The target was a DUF4258 domain-containing protein from Burkholderiaceae.

Target sequence: MATSKRTYPRPVGSIFVWSDTQASRWIRSSVVNKQAQLVFVEHAKERSTERKISQDEAHECICCGTTSNWEKGTNPESMRLKFSKTSRTEIIEVVVSLLDEDPSIYVVTMWARKPRGGR

Starting minibinder sequence: MTLDEAFDALLDTANDFDDSAETIREFRRLAAEVKRLAREVLADPGYYSDEKDAAQIDLRYAEEWERENPQ

Co-folded model of the target and the binder:
């Protein structure tokens, strides 16, 4: 469904009780409307450089991509979500992490791949 | 070989995948190496949680391919 300029309110309760739909709407709305800072951790900055994916492309992937894998992170106080956006030549995938009481959204890794099978 | 190097090699093989037996074997070897290296990162208390998140994601990638392409 089309992305929206409208603000989605933060879902009620801890991030651990959010559905994947609630999480994706909140993260996307927060990034699109600049209500949360998108923070690239050191590993993600290294991946951005090595894999030639600009921070603007990662931002666009979060704003306009599809989502999967809403799940606990390795930090037991965190959740993470993967965004995927197809471009003309590649699929960009970006994973972000949330902490319950931290207003920032952390980009933890990213990569690009070609569509399999030449579609 | 580091985890990042193994994962980049796995991605390169996936991007050039031609369904040949040699390419499938190469992918399987690299997927196994990614899994081993990612588990080493996950088990090592010297890595930060974001590095472990990245390792777990690399591990998932290799596992998902193997599940979709059993021997």
């Amino acid at each position: 469904m089309a992305t929206s300029k409208r603000t989605y309110p933060r879902p009620v309760g801890s991030i651990f009780v959010w559905s994947d739909t609630q999480a994706s709407r909140w993260i996307r709305s927060s990034v699109v409307n600049k209500q949360a800072q998108l923070v690239f951790v050191e590993h993600a900055k290294e991946r951005s450089t090595e894999r030639k994916i600009s921070q603007d492309e990662a931002h666009e992937c979060i704003c306009c991509g599809t989502t999967s894998n809403w799940e606990k992170g390795t930090n037991p106080e965190s959740m993470r979500l993967k965004f995927s956006k197809t471009s003309r030549t590649e699929i960009i995938e970006v994973v972000v992490s949330l902490l319950d009481e931290d207003p920032s959204i952390y980009v933890v890794t990213m990569w690009a791949r070609k569509p399999r099978g030449g579609r | 070989m580091t985890l990042d190097e193994a994962f980049d090699a796995l991605l390169d093989t996936a991007n050039d995948f031609d369904d040949s037996a040699e390419t499938i074997r190469e992918f399987r070897r690299l997927a196994a190496e990614v899994k081993r290296l990612a588990r080493e990162v996950l088990a090592d208390p010297g890595y930060y949680s974001d590095e472990k998140d990245a390792a777990q994601i690399d591990l998932r990638y290799a596992e998902e391919w193997e599940r979709e392409n059993p021997q």

All structures and all changes in binding described here were computed, and none was measured.

The first trial made the binder mutation S49Y in helix 3. S49 had formed a hydrogen bond through its backbone to target T74 and had rested against target N75. The variant ranked better than the start and became the template, the design on which further mutations were made. Y49 kept the backbone bond and lay against T74, N75 and P76, so the gain probably came from the ring covering more of this target loop.

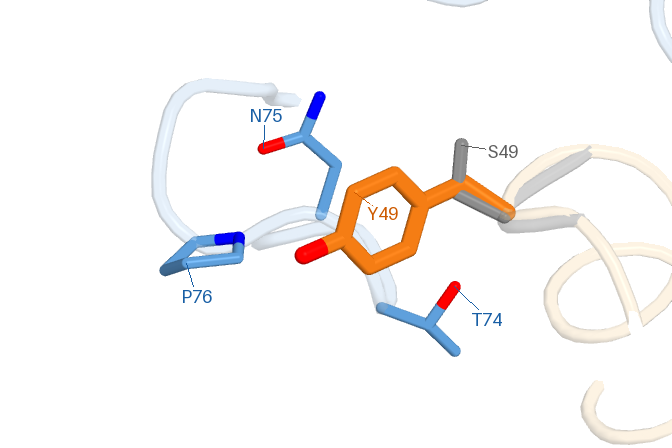
S49Y beside target T74, N75 and P76, with the old side chain in gray, the new one in orange and target residues in blue. The close-ups each come from a single predicted structure, whose polar contacts are dashed; the text goes by what most predictions agree on, which may be fewer bonds.

The second trial combined Q56M/I57Q in helix 3. Q56 had touched target T74 and R80 and hydrogen-bonded to the latter, while I57 had sat against target R80, V95 and W111. The pair ranked far worse and was dropped. The variant could not be placed reliably on the target. Losing a polar bond and a hydrophobic contact together was a plausible cause, but their effects could not be separated.

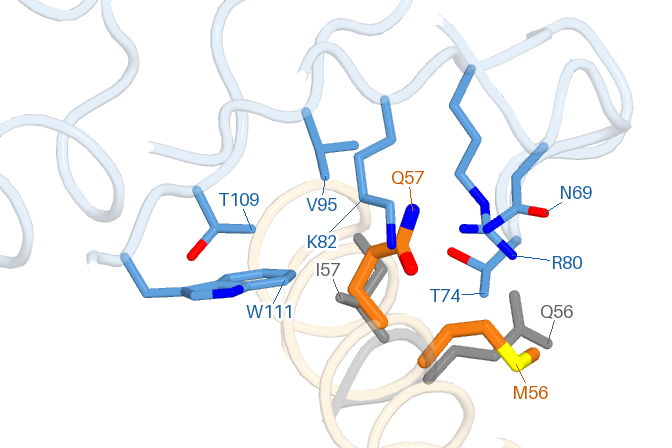
Q56M/I57Q with target T74, R80, V95 and W111.

I57Y changed only the isoleucine that contacted target R80, V95 and W111. It was predicted to be harmless but of no benefit, and the template kept I57. The tyrosine retained these partners and reached target K82, while binder A54 gained contact with target T109. The site appeared to have room for a larger side chain that preserved nonpolar packing.

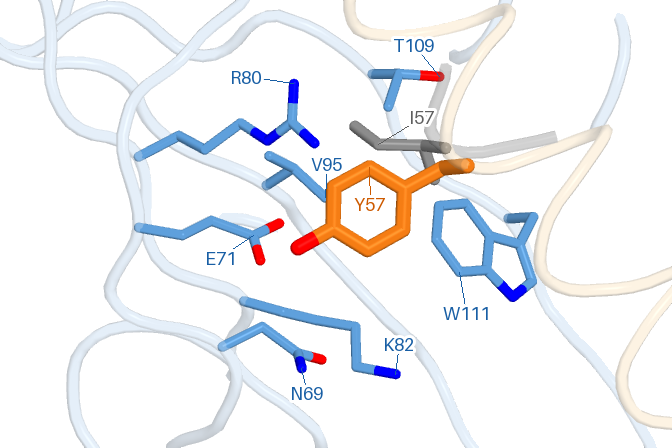
I57Y among target R80, K82, V95 and W111.

D8Y/A54V altered helices 1 and 3. D8 had formed a salt bridge with target R51 but lay near the like charge of target E50, and A54 had touched target H43. This variant ranked better, and both mutations were carried forward. Y8 lay against target R47 and R51 and hydrogen-bonded to R47, and V54 stayed on H43. Binder R60 also gained contact with target N69, while binder D50 left target V41. Relief of repulsion and added packing may have helped, although neither mutation was tested alone.

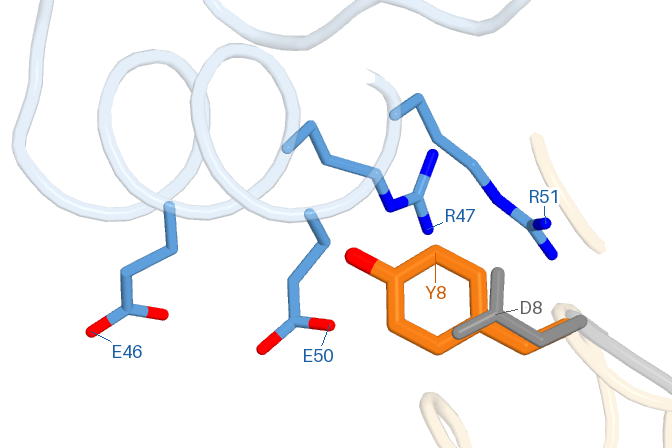
D8Y beside target E46, R47, E50 and R51.

R60H replaced a helix 3 arginine that touched target N69 and formed a salt bridge with target E71, close to the positive charge of target R80. The mutation was predicted to be harmful and was not kept. H60 only grazed E71, though binder Y61 gained contact with target W111. These changes did not by themselves establish why histidine fared poorly.

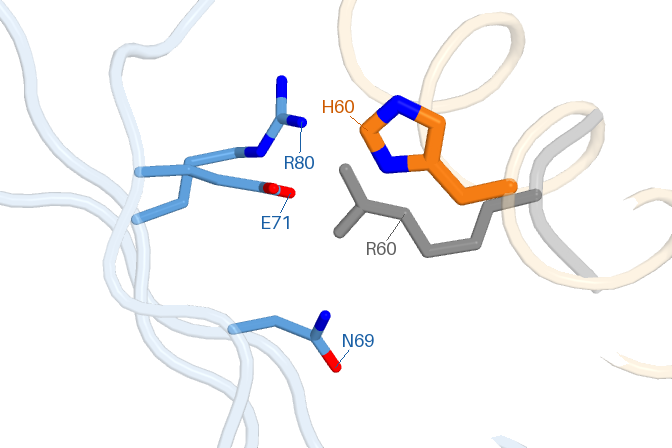
R60H with target N69, E71 and R80.

The next trial made F7I/Q56F. In the template, F7 of helix 1 lay against target R47 and W111, and Q56 contacted target T74 and hydrogen-bonded to target R80. The design ranked far worse, leaving the template unchanged. No dependable model of the complex emerged, so the loss of aromatic packing at position 7 and of the amide at position 56 remained only possible explanations.

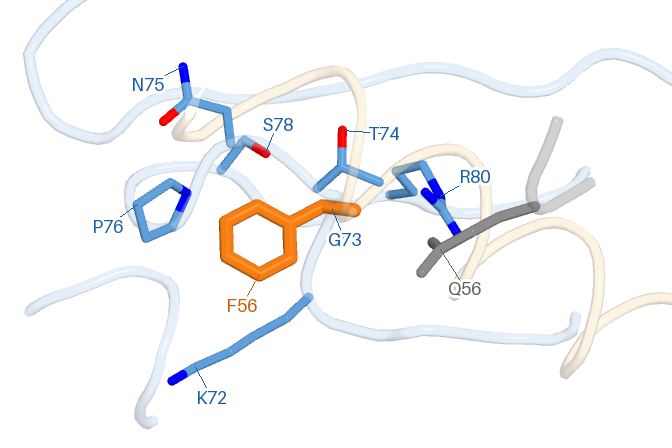
Q56F, overlaid on the earlier design's pose, near target T74, N75, P76 and R80.

A14E placed an acid at a helix 1 position that had made no consistent contact with the target. It was predicted to be helpful and entered the template. E14 formed a salt bridge with target R116, and binder Y61 settled against target W111 and R113. The likely benefit was a new charge pair that cost no existing contact.

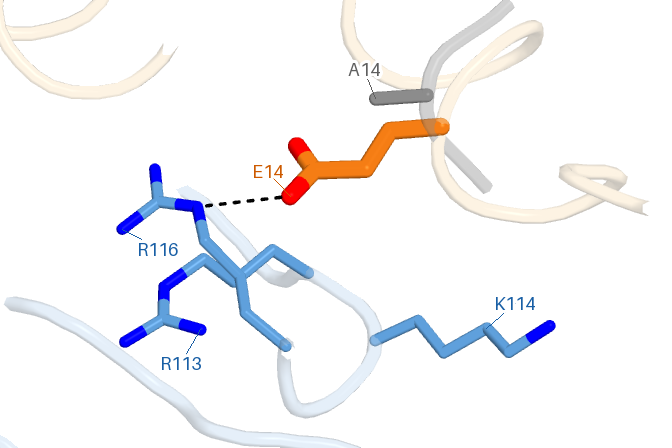
A14E near target R113, K114 and R116.

Q56Y altered only the glutamine that lay against target T74 and R80 and hydrogen-bonded to R80. The variant ranked worse, so Q56 stayed. The tyrosine still touched R80 but had neither the hydrogen bond nor the T74 contact, and binder Y8 lost its bond to target R47. A new contact between binder F17 and target R119 evidently did not compensate. A flexible amide seemed to suit this site better than a bulky ring.

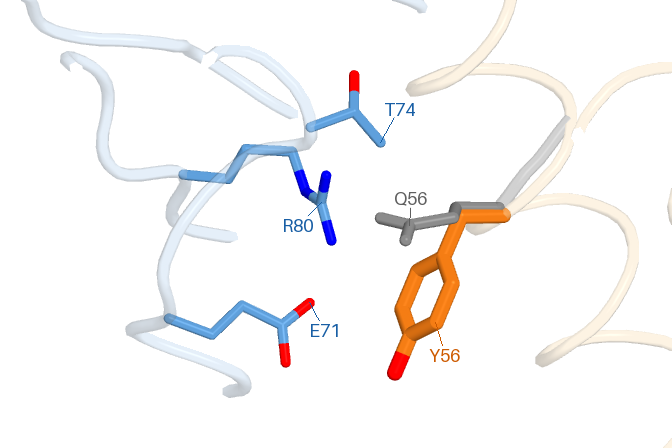
Q56Y with target E71, T74 and R80.

Y8H/F17G came next. Y8 had contacted target R47, E50 and R51, with a hydrogen bond to R47, whereas the loop residue F17 had no stable partner in the template. The combination ranked better and was adopted. H8 touched and hydrogen-bonded to both E50 and R51, and G17 just brushed target K114. Binder L11 also gained contact with target R51, binder N15 bonded to the backbone of target A112, and binder E68 paired with target R116. Histidine can both donate and accept hydrogen bonds, which may suit adjacent opposite charges, but a more flexible loop could also have contributed.

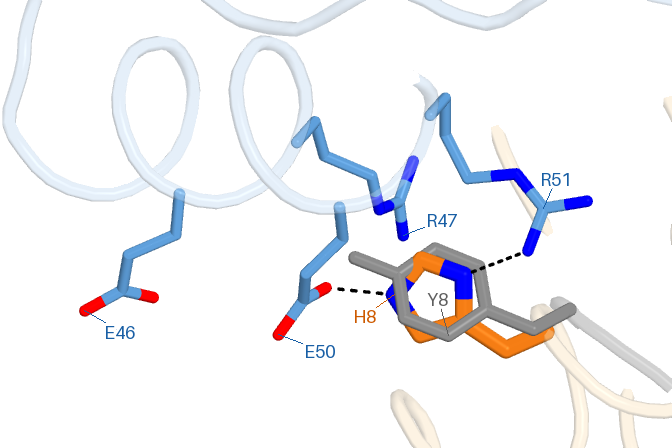
Y8H beside target R47, E50 and R51.

R60A removed the side chain that touched target N69, paired with target E71 and lay near target R80. The ranking was about the same, and the template retained R60. A60 made no lasting target contact, while binder N15 picked up target R113. The salt bridge therefore appeared dispensable, perhaps because repulsion from R80 offset it, and its loss alone could not explain the R60H result.

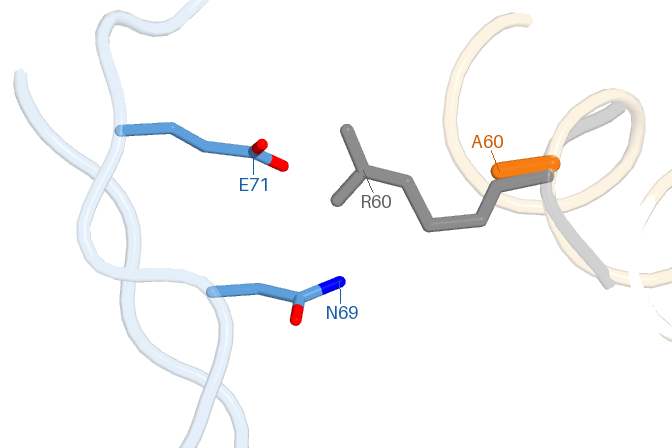
R60A with target N69 and E71.

K52D/E64Q changed two helix 3 residues. K52 had rested on target T74, and E64 had made only glancing contact with target N69 and K82. The pair was predicted to be very harmful and was discarded. D52 still touched T74, and Q64 had no regular partner. These small contact changes did not explain so large a drop.

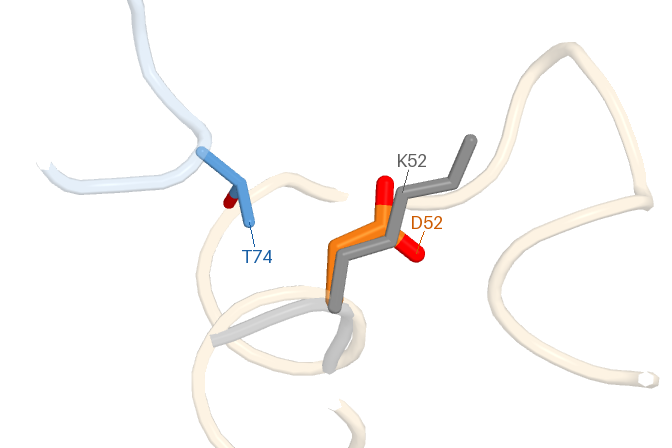
K52D next to target T74.

I57S put a small polar residue in place of the isoleucine, which in this template contacted target R80, V95, T109 and W111. It ranked worse and was not retained. S57 hydrogen-bonded to R80 and still touched W111, but no longer reached V95 or T109. Binder D53 and Q56 gained hydrogen bonds, while binder Y49 lost its bond to target T74 and binder D12 its salt bridge with target R51. The new polar bonds apparently could not replace hydrophobic packing on the target's strands.

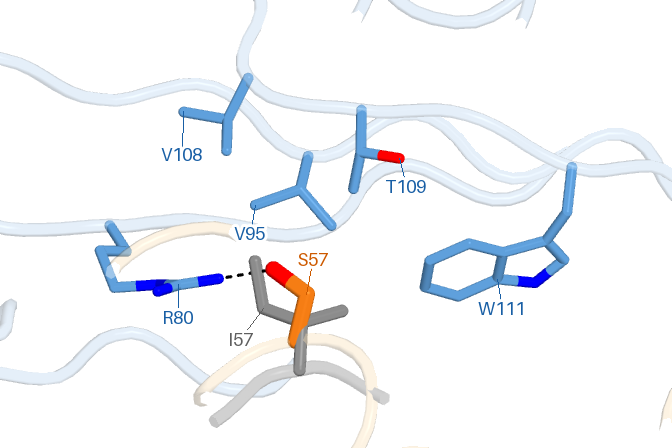
I57S among target R80, V95, T109 and W111.

D4Y/D53S replaced two aspartates. D4 in helix 1 had paired with target R47, near the like charge of target E50. D53 in helix 3 had hydrogen-bonded to both the backbone and side chain of target T74 and formed a salt bridge with target R80. The variant ranked far worse than the template and was set aside. Y4 lay against R47 and E50 and bonded to E50, while binder H8 lost its bonds to target E50 and R51. S53 scarcely reached target T74, R80 and V108. Loss of the D53 network was a likely contributor, though the disturbance along helix 1 may also have mattered.

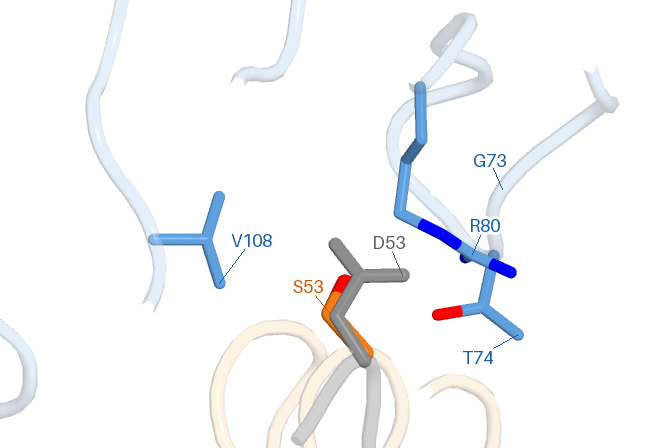
D53S with target T74, R80 and V108.

Y49G/K52E changed two residues facing one target loop. Y49 had covered target T74, N75 and P76, and K52 had touched T74. Together the mutations were predicted to be harmful, and neither was kept. G49 preserved only the backbone hydrogen bond to T74, E52 stayed against T74, and binder D50 regained target V41. Losing the ring's packing was a reasonable explanation given the first trial, but the charge reversal could have shared in the effect.

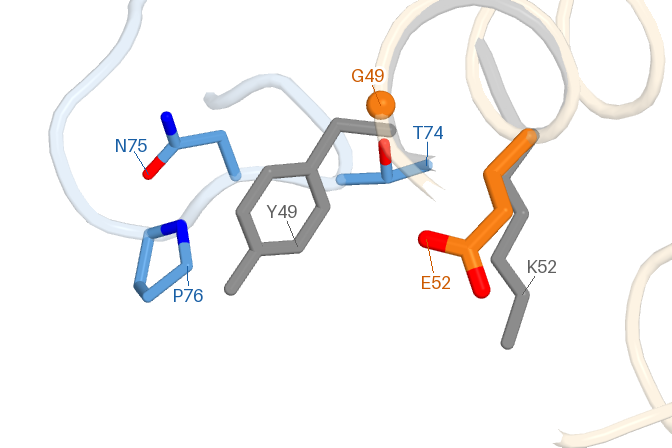
Y49G/K52E beside target T74, N75 and P76.

R60F introduced a ring where the arginine had contacted target N69 and paired with target E71. It was predicted to be harmless, with no clear gain, and the template stayed as it was. F60 leaned on E71, and binder D53 added a hydrogen bond from its backbone to target T74. As with alanine, the result suggested that position 60 did not need a positive charge.

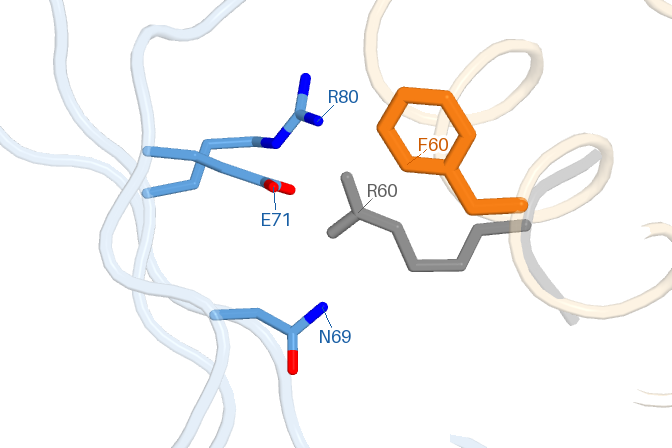
R60F with target N69, E71 and R80.

D58V/E68M exchanged two helix 3 acids for nonpolar residues. D58 had formed a salt bridge with target R47, and E68 another with target R116. The design ranked worse and was not carried forward. Neither new side chain held a steady contact with the target, which suggested that at least one of these charge pairs was useful.

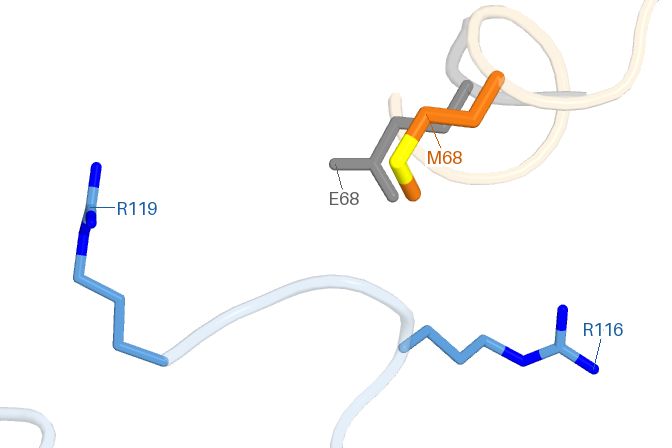
E68M near target R116 and R119.

D53N substituted a neutral amide for the acid that hydrogen-bonded to target T74 and paired with target R80. This mutation was predicted to be harmful, and D53 remained. N53 hydrogen-bonded to R80 without a salt bridge and bonded to T74 only through its own backbone. Binder Y49 also lost its packing against target T74 and P76. Because the two side chains are similar in size, the carboxylate itself appeared to matter.

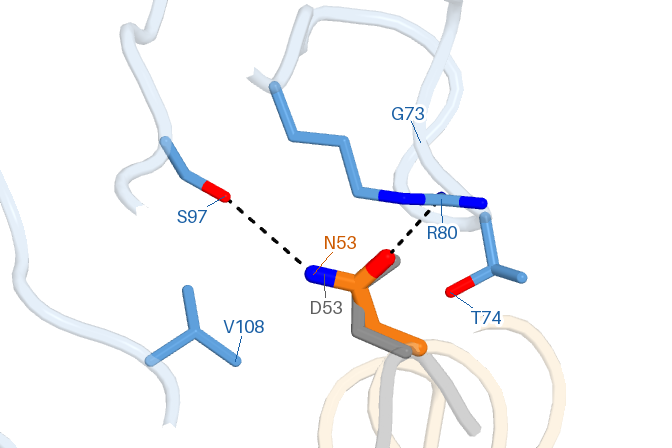
D53N with target G73, T74 and R80.

The best design overall was the template produced by Y8H/F17G. It differed from the start by D8H/A14E/F17G/S49Y/A54V, ranked far better than the start, and had a confidently predicted interface.

Final sequence: MTLDEAFHALLDTENDGDDSAETIREFRRLAAEVKRLAREVLADPGYYYDEKDVAQIDLRYAEEWERENPQ

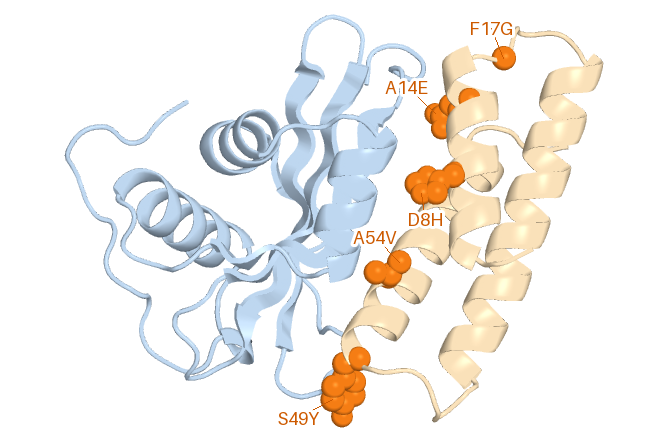
The whole final complex, with the target in pale blue, the binder in pale orange and the side chains that differ from the start as orange spheres.

Overall, the predictions favored a binder that covered the target's strands with nonpolar side chains and met the surrounding arginines with acids and hydrogen-bonding groups. On binder helix 3, single mutations supported a carboxylate at position 53 and glutamine at 56, both facing target T74 and R80. They also supported tyrosine at 49 across the target's T74 to P76 loop, and a sizeable hydrophobic residue at 57, isoleucine or tyrosine, over target V95 and W111. Position 60 accepted arginine, alanine or phenylalanine, though not histidine.

On binder helix 1, the predictions favored glutamate at position 14 for target R116. Paired mutations gave less direct support to histidine at 8 between target E50 and R51, phenylalanine at 7 against target R47 and W111, and acids at binder positions 4, 58 and 68 for target R47 and R116. Binder G17 and V54 were likewise never assessed alone. The predictions argued against neutralizing position 53, placing a ring at 56 or putting a small polar residue at 57. Both variants with an acid at 52 also ranked worse, although each carried another mutation.